User: The target is a bacterial arsenate reductase: MDYKAVHIVEETPSQEVILNWLETSGFELKQFFNTSGIKYRELGLKDKVGSLSNQEAAELLASDGMLLKRPILVENGTVKQIGYRKPYEELGLK

The starting binder is a nanobody: QVQLVESGGGLVQPGRSLRLSCAASGYTFTPVLMAWYRQAPGKQRELVASILSHGLASYADSVKGRFTISRDNGKNTVYLQMNSLKPEDTAVYYCNVDVTNYWGQGTQVTVSS

Predicted structure:
Amino acid sequence: MDYKAVHIVEETPSQEVILNWLETSGFELKQFFNTSGIKYRELGLKDKVGSLSNQEAAELLASDGMLLKRPILVENGTVKQIGYRKPYEELGLK
Amino acid sequence: QVQLVESGGGLVQPGRSLRLSCAASGYTFTPVLMAWYRQAPGKQRELVASILSHGLASYADSVKGRFTISRDNGKNTVYLQMNSLKPEDTAVYYCNVDVTNYWGQGTQVTVSS
């Protein structure tokens, strides 16, 4: 396993990084939001995320560390898993 | 640097109205999300209303039907129209843009007979 190409993202990345993820990784925009989080609920984002462009979502996700769903598993710049769903060993991490 | 300036507060009787304004300066683009919060003495700051750049708004249950949030994107200004004011609306009101940690001094609203 080439772990240099595999990275678990636990800190909020830049707006440019998030925008690239939204445009290239095949995940739906809502999947990047911490929908169980206090900020998501307080801001009424459930009713707003369907109206966001990728650029708008990236701006919000980069602005507050409580909005982005974490951890994010990245391989070669592409998101492989959002949140902890599969044991990382099943994804080939050693 | 971003600066937030709230205005429009005051002392009013129950049932009356106030309109708050908040200008955000130091931005070179239109904020995606603008919001109003309030903080009563001894309480935590709470969200009152929020609005996206294209006008989709949401409100805390305690103010639905009485308060209306709006914005002027050309001026990076957010407004809060507060109708049918109640004593429990007494607080310092703060605006916020894009969920940042930047806060102004706020504007005091006092509803008392």
């Amino acid at each position: 396993m080439d772990y240099k190409a595999v990275h678990i993202v636990e800190e909020t990345p830049s707006q440019e990084v998030i925008l690239n993820w939204l445009e290239t990784s095949g995940f739906e925009l809502k999947q990047f939001f911490n929908t169980s989080g206090i900020k998501y609920r307080e801001l009424g984002l459930k009713d707003k995320v369907g109206s966001l462009s990728n650029q708008e979502a990236a701006e919000l996700l980069a602005s507050d560390g409580m909005l982005l769903k974490r951890p994010i598993l990245v391989e070669n710049g592409t998101v492989k898993q959002i949140g902890y769903r599969k044991p990382y060993e099943e994804l080939g991490l050693k | 640097q971003v600066q937030l300036v709230e205005s429009g507060g005051g002392l009013v009787q129950p049932g009356r109205s106030l309109r708050l304004s908040c200008a955000a300066s130091g931005y070179t683009f239109t904020p995606v999300l603008m919001a109003w919060y309030r903080q009563a003495p001894g309480k935590q700051r709470e969200l009152v209303a929020s609005i996206l750049s294209h006008g989709l708004a949401s409100y805390a249950d305690s103010v639905k039907g009485r308060f209306t949030i709006s914005r002027d994107n050309g001026k990076n200004t957010v407004y809060l129209q507060m109708n049918s004011l109640k004593p429990e609306d007494t607080a310092v009101y703060y605006c916020n843009v894009d969920v940042t940690n930047y806060w102004g001094q706020g504007t005091q609203v006092t509803v008392s007979s």

Where do they meet?

Model: The site is mostly helical. It includes the target's acidic E42, E56, E59 and D64, basic K39 and K48, polar S51 and S63, and leucines L43, L52, L60 and L67. All three CDRs and framework L47 of the nanobody make contact. Numbering is sequential along each chain, without an antibody scheme. Every structure here is computed, and every verdict on binding comes from a prediction about the interface, with nothing measured. Each step mutates the incumbent, the best nanobody so far, and is compared with it.

User: The first step is T30N/D98N. In CDR1, T30 has no steady contact. In CDR3, D98 lies against target E59 and hydrogen-bonds through its backbone to target S63. What happens?

Model: The pair ranks higher and becomes the incumbent. N98 keeps the backbone bond, hydrogen-bonds to target E59 and touches target L60, while N30 only grazes E59. Binder H54 also gains a hydrogen bond to target S51. Replacing repulsion between two acids with a hydrogen bond is the likely benefit, though neither mutation is isolated.

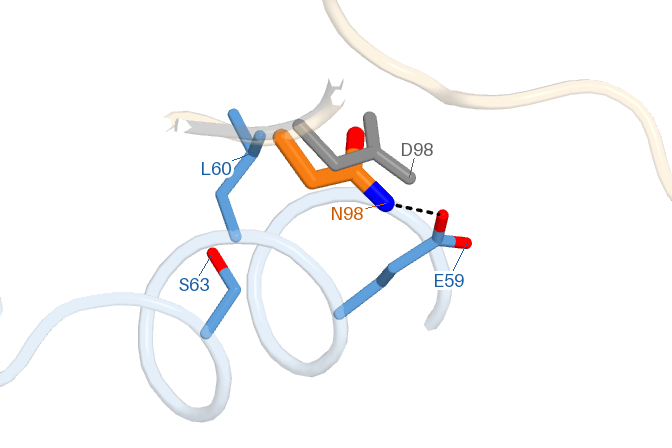
D98N near target E59, L60 and S63, with the old side chain gray, the new one orange and target residues blue. In every panel, a dashed line is a polar contact in that particular model; the text goes by what most predictions agree on, which may be fewer bonds.

User: What about V99S? This CDR3 valine rests against target K39, L43 and D64.

Model: It is predicted to bind much more tightly and is carried forward. S99 hydrogen-bonds to target K39 and D64, although binder N98 loses its backbone bond to target S63. A small hydroxyl probably suits these charged neighbors, to which valine's side chain offers no hydrogen bond.

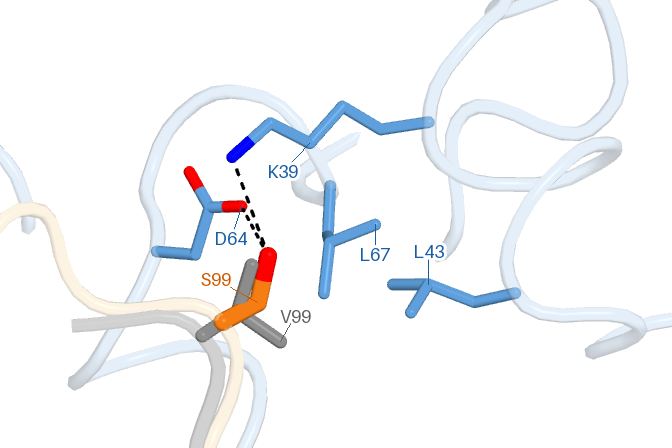
V99S with target K39, L43, D64 and L67.

User: Next is L52N/N98K/S99D. Binder L52, in CDR2, touches target K48 and the target's own L52. N98 bonds to target E59, and S99 to target K39 and D64.

Model: This ranks far lower, so the incumbent stays. The variant has no reliable placement on the target. Losing a nonpolar contact and disturbing both CDR3 hydrogen-bonding residues could each contribute.

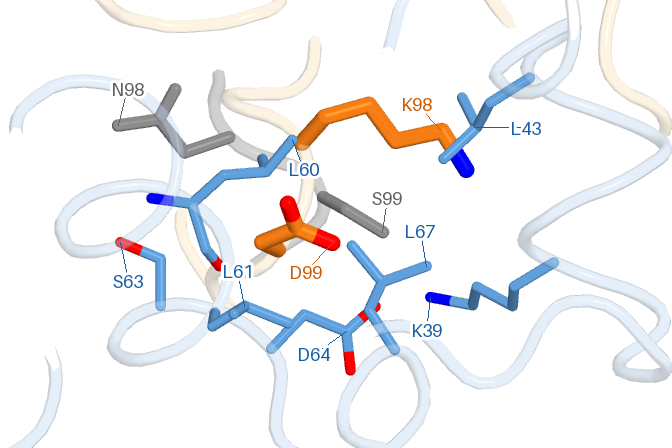
S99D and N98K laid onto the earlier pose, with target K39, L60, S63 and D64.

User: And L56Y? Binder L56, in CDR2, leans on target K48.

Model: The tyrosine ranks worse and is dropped. It touches target K48 and S51, while binder H54 switches its hydrogen bond from target S51 to target E56. The ring may displace its neighbor, offsetting the added contact.

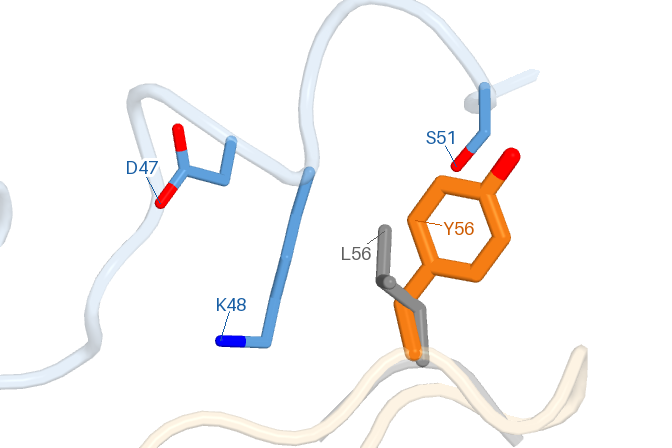
L56Y with target D47, K48 and S51.

User: S58W changes a CDR2 serine that hydrogen-bonds to target K48 and the backbone of target L43. How does it fare?

Model: It is predicted to destabilize the complex severely and is not kept. W58 lies against target L45 and K48 but makes neither bond. Binder S50 also loses its bond to the L43 backbone, binder L33 its contact with K48, and binder H54 its bond to target S51. The bulk seems to disrupt a close-fitting polar network.

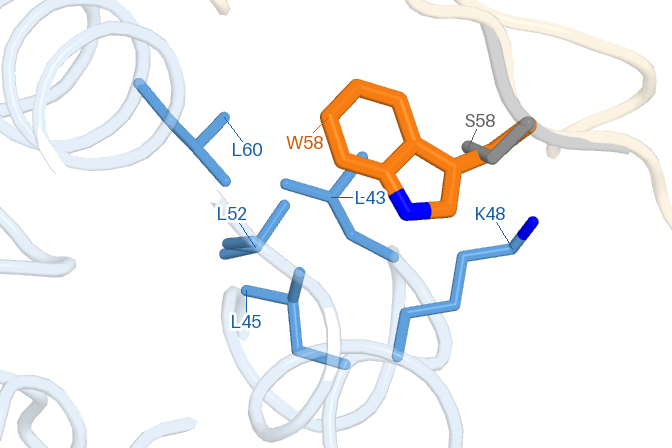
S58W with target L43, L45 and K48, the old binder laid onto the new pose.

User: What does L33E do? This CDR1 leucine nestles against target L43, K48 and L60.

Model: The variant ranks far worse and is set aside, with no dependable model of the complex. Although a lysine is nearby, burying a carboxylate between two target leucines probably costs more than any charge pairing returns.

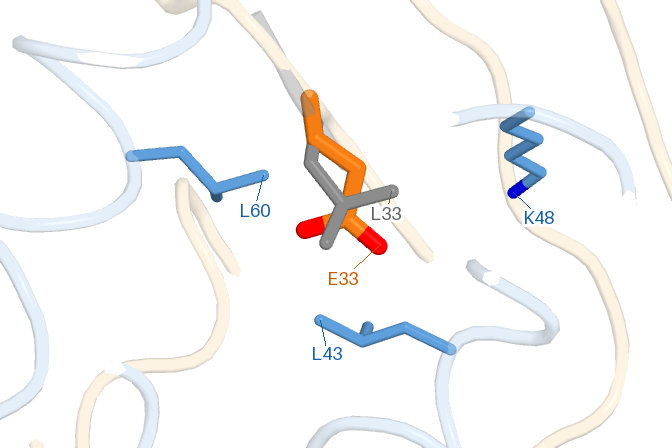
L33E with target L43, K48 and L60.

User: Now N98Y, where the asparagine bonds to target E59 and touches target L60.

Model: The prediction is for much weaker binding, so N98 stays. No convincing pose emerges. The ring may be too large to fit where the amide meets E59.

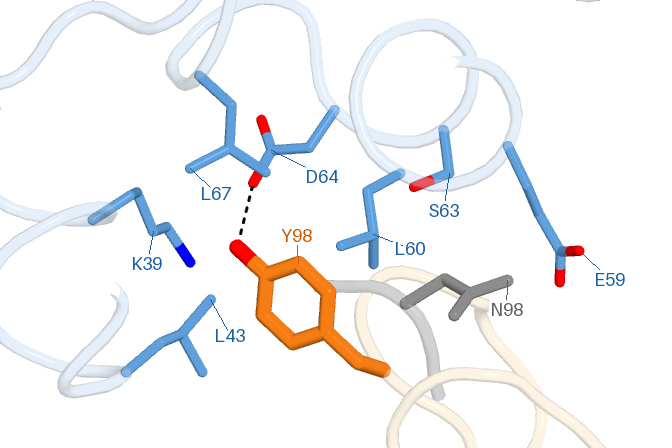
N98Y with target E59, L60, S63 and D64.

User: And N98S, replacing the same partner of target E59 and L60?

Model: Serine ranks far lower and is discarded, again without a trustworthy pose. Excess bulk therefore cannot be the whole story here. Serine is polar but shorter, which suggests that asparagine's particular reach and geometry matter.

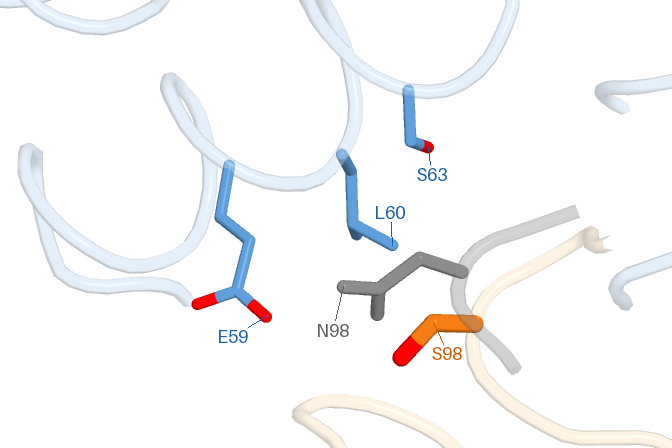
N98S with target E59, L60 and S63.

User: The next step is F29R/S53R/H54N. In the incumbent, CDR1's F29 has no steady contact. In CDR2, S53 grazes target E56 and H54 bonds to target S51.

Model: Together they are predicted to be advantageous, giving a new incumbent. R29 forms a salt bridge with target E59, R53 forms them with target E56 and E59, and N54 preserves the bond to target S51. Long, positive side chains plausibly complement this acidic patch, but the three mutations share the credit.

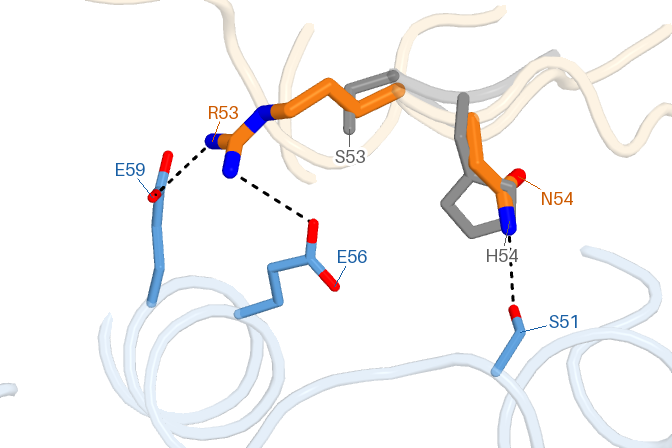
S53R and H54N with target S51, E56 and E59.

User: How about L33W/I51Y? Binder L33 contacts target L43, K48 and L60, while binder I51, in CDR2, just brushes K48.

Model: The pair is predicted to be highly damaging and is rejected. Its placement is uncertain, so no new contacts can be read. Tryptophan may overfill the leucine's space, though the tyrosine could also be responsible.

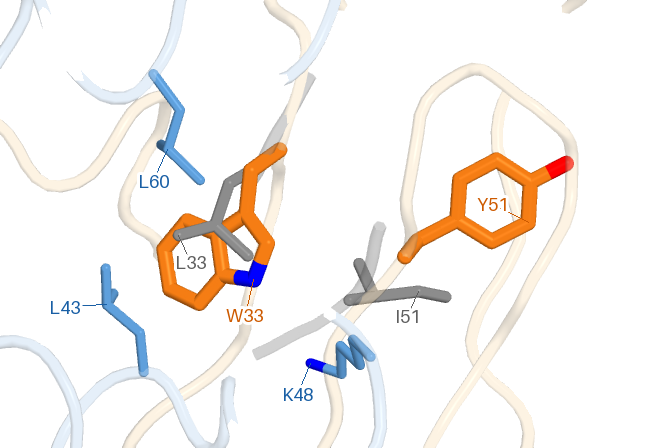
L33W and I51Y with target L43, K48 and L60.

User: Then I51Q/N98P, changing that light contact with target K48 and the residue that meets target E59 and L60?

Model: It ranks far worse, leaving the incumbent in place. Binder Q51 has no steady contact, and P98 touches target L43 instead. Binder S99 gains contact with target S63, but binder L33 loses target L60, R53 its bridge to target E56, and S58 its bond to the target backbone. Proline cannot donate a hydrogen bond and may reshape CDR3, although its effect is not separated from the glutamine's.

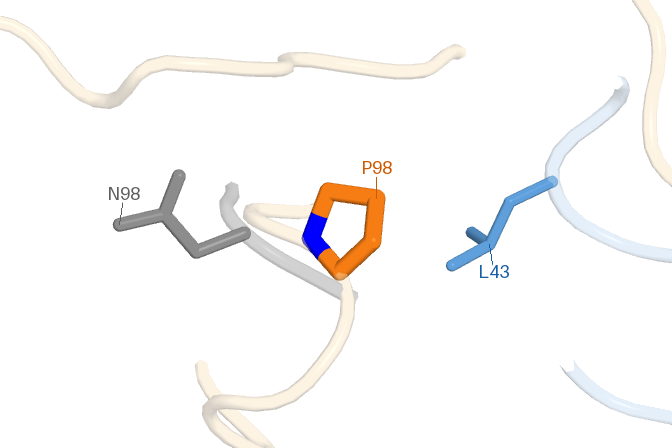
N98P with target L43, the old binder laid onto the new pose.

User: What of L52Q alone? The binder's leucine sits against target K48 and L52.

Model: Glutamine is predicted to bind more weakly, so leucine remains. It keeps both contacts and adds a hydrogen bond to target S51, so the contacts alone do not explain the drop. Perhaps a polar amide pays to shed water beside the target's leucine.

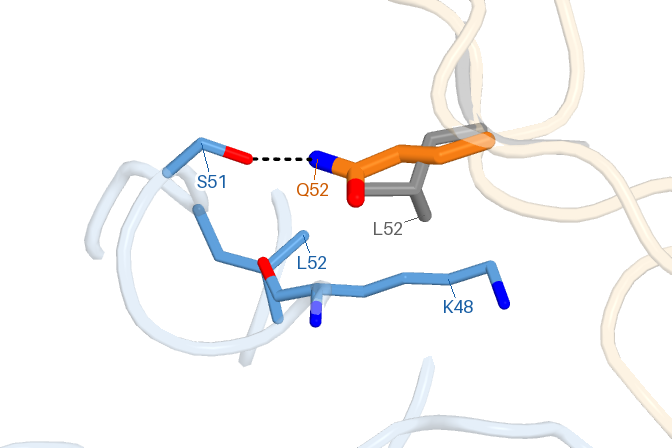
L52Q with target K48, S51 and L52.

User: Next comes P31K/L33M/L52W. CDR1's P31 skims target E59, binder L33 touches target L43, K48 and L60, and binder L52 touches target K48 and L52.

Model: The triple ranks much lower and is dropped. It yields no credible pose. Both leucines may supply shapes that other nonpolar residues cannot match, but losing the rigid proline could matter too.

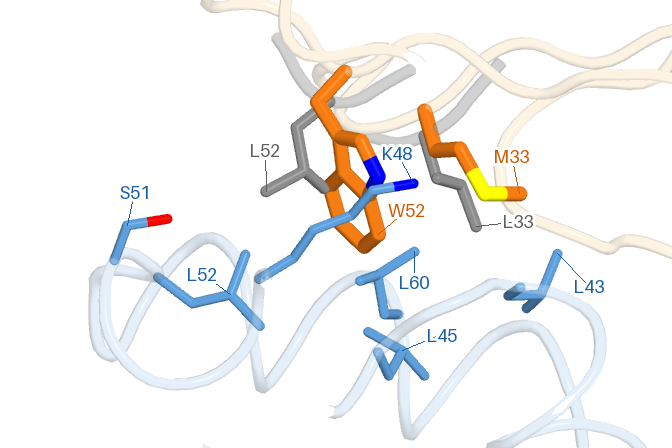
L52W and L33M with target L43, K48, L52 and L60.

User: And L56T/S99D? Binder L56 rests on target K48, and S99 hydrogen-bonds to target K39 and D64.

Model: This is predicted to destabilize the complex and is not kept. T56 only grazes target D47 and K48. D99 forms a salt bridge with target K39 and touches target L43, but sits close to the like-charged target D64. That repulsion, the thinner contact at binder position 56, or both may outweigh the bridge.

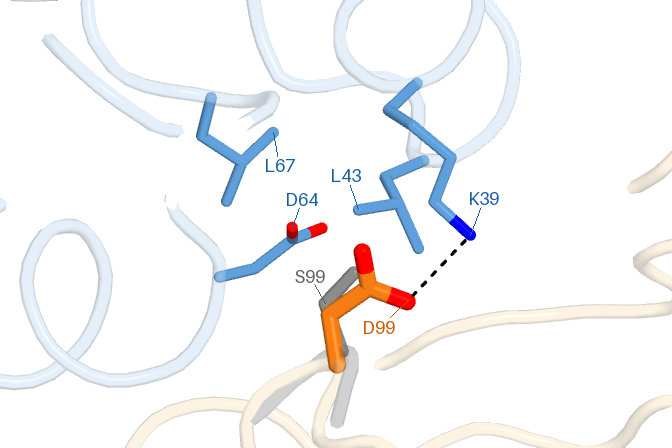
S99D with target K39, L43, D64 and L67.

User: What about L56M, at that same contact with target K48?

Model: Methionine is predicted to be tolerated, ranking about level, and the incumbent stays. It still lies against target K48, though binder L33 loses touch with that lysine. A flexible nonpolar chain of similar size can apparently cover the lysine's hydrocarbon stem much as leucine does.

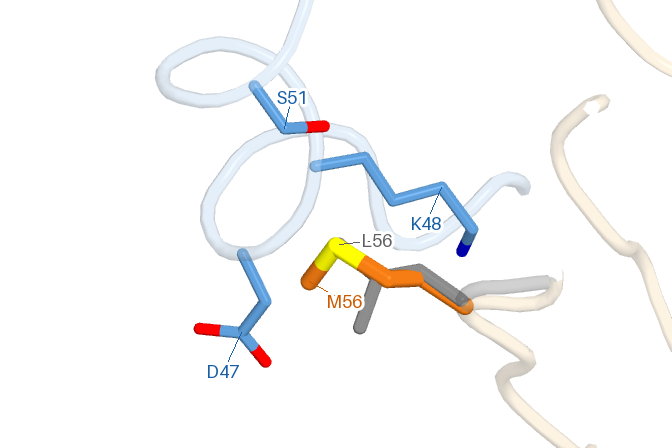
L56M with target D47, K48 and S51.

User: Now L56E/N98Q. The leucine contacts target K48, and the asparagine target E59 and L60.

Model: The combination ranks far worse and is discarded. The binder's new E56 bonds to target S51 instead of pairing with K48. Q98 makes a backbone bond to target S63 but misses E59. Binder V32 also loses target L60, and binder L33 loses K48. The longer amide may be out of register, though either mutation could account for the decline.

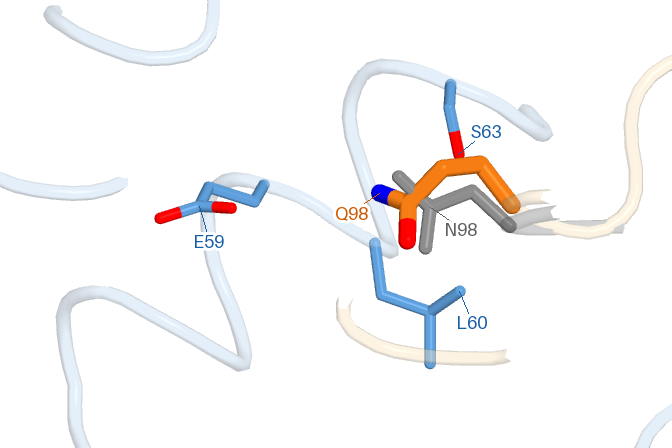
N98Q with target E59, L60 and S63.

User: How does S99Y do, given the serine's bonds to target K39 and D64?

Model: Predicted binding is far weaker, so serine stays. Y99 bonds to target K39 and touches target L43 and D64, but the D64 hydrogen bond is gone. Binder N98 trades its bond to target E59 for a backbone bond to target S63, binder L33 loses target L60, and binder N54 loses target S51. A hydroxyl on a large ring probably shifts the interface.

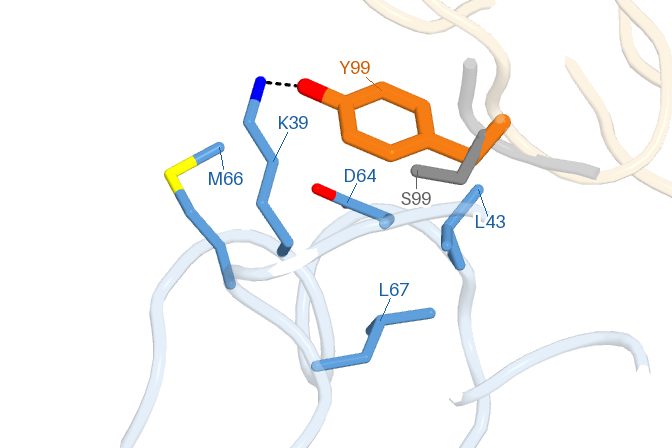
S99Y with target K39, L43, D64 and L67.

User: And L56G, removing the side chain that lies on target K48?

Model: Glycine ranks lower and is not adopted. It hardly reaches target K48, and binder L33 loses that contact too. Since methionine also loses the L33 contact yet ranks level, the likelier cause is the missing side chain or a looser backbone.

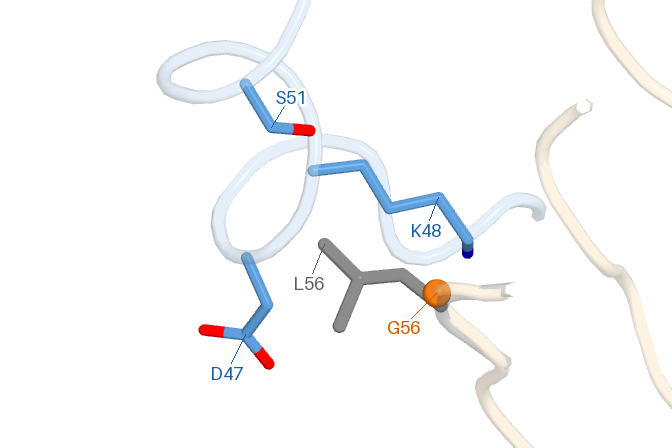
L56G with target D47, K48 and S51.

User: What about S50F/A57Y/N98I? In CDR2, S50 bonds to target K48 and the L43 backbone, and A57 brushes K48. N98 meets target E59 and L60.

Model: These are predicted to be very damaging, and the incumbent holds. F50 merely touches target L43, Y57 makes a backbone bond to target K48, and I98 moves against target K39, L43 and D64. Binder L33 and L52 lose K48, and the latter also loses target L52. Giving up the hydrogen bonds of S50 and N98 likely matters, but no single mutation can be blamed.

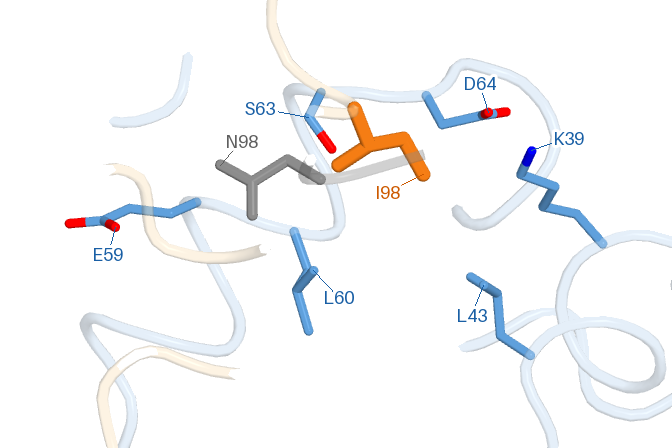
N98I with target K39, L43, E59 and D64.

User: Which design comes out best overall?

Model: The one carrying F29R/T30N/S53R/H54N/D98N/V99S. It ranks far higher than the start and has a confidently predicted interface.

Its sequence is: QVQLVESGGGLVQPGRSLRLSCAASGYTRNPVLMAWYRQAPGKQRELVASILRNGLASYADSVKGRFTISRDNGKNTVYLQMNSLKPEDTAVYYCNVNSTNYWGQGTQVTVSS

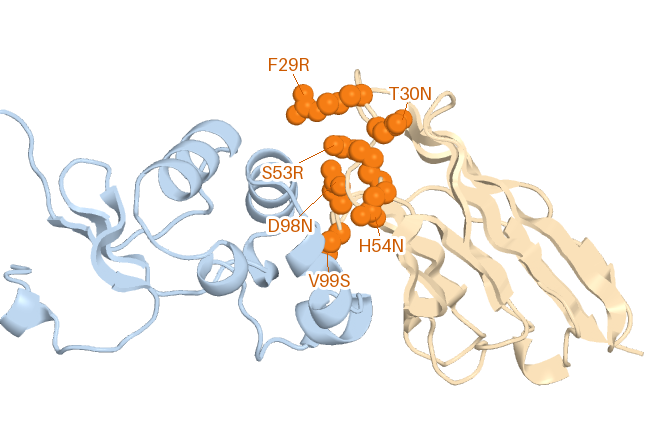
The whole final complex, target pale blue and binder pale orange, with side chains that differ from the start as orange spheres.

User: So what does this target want from a binder?

Model: The predictions favor a nonpolar center with closely fitted polar contacts around it. Binder L33 and L52 cover the target's leucines and K48, supported by V32 and L47, which are never varied. Binder position 56 prefers leucine or methionine against K48. Serines at binder positions 50 and 58 hydrogen-bond to K48 and the target's L43 backbone.

In CDR3, the predictions favor asparagine at 98, facing target E59, and serine at 99, linking target K39 and D64. Arginines at binder positions 29 and 53 complement target E56 and E59, with N54 bonding to target S51, although these three are only assessed together.

They disfavor large rings at binder positions 56, 58, 98 and 99, a shorter side chain at 98, an acid at 33 and a polar amide at 52. Acids facing target E59 or D64 also look unfavorable, on less direct evidence.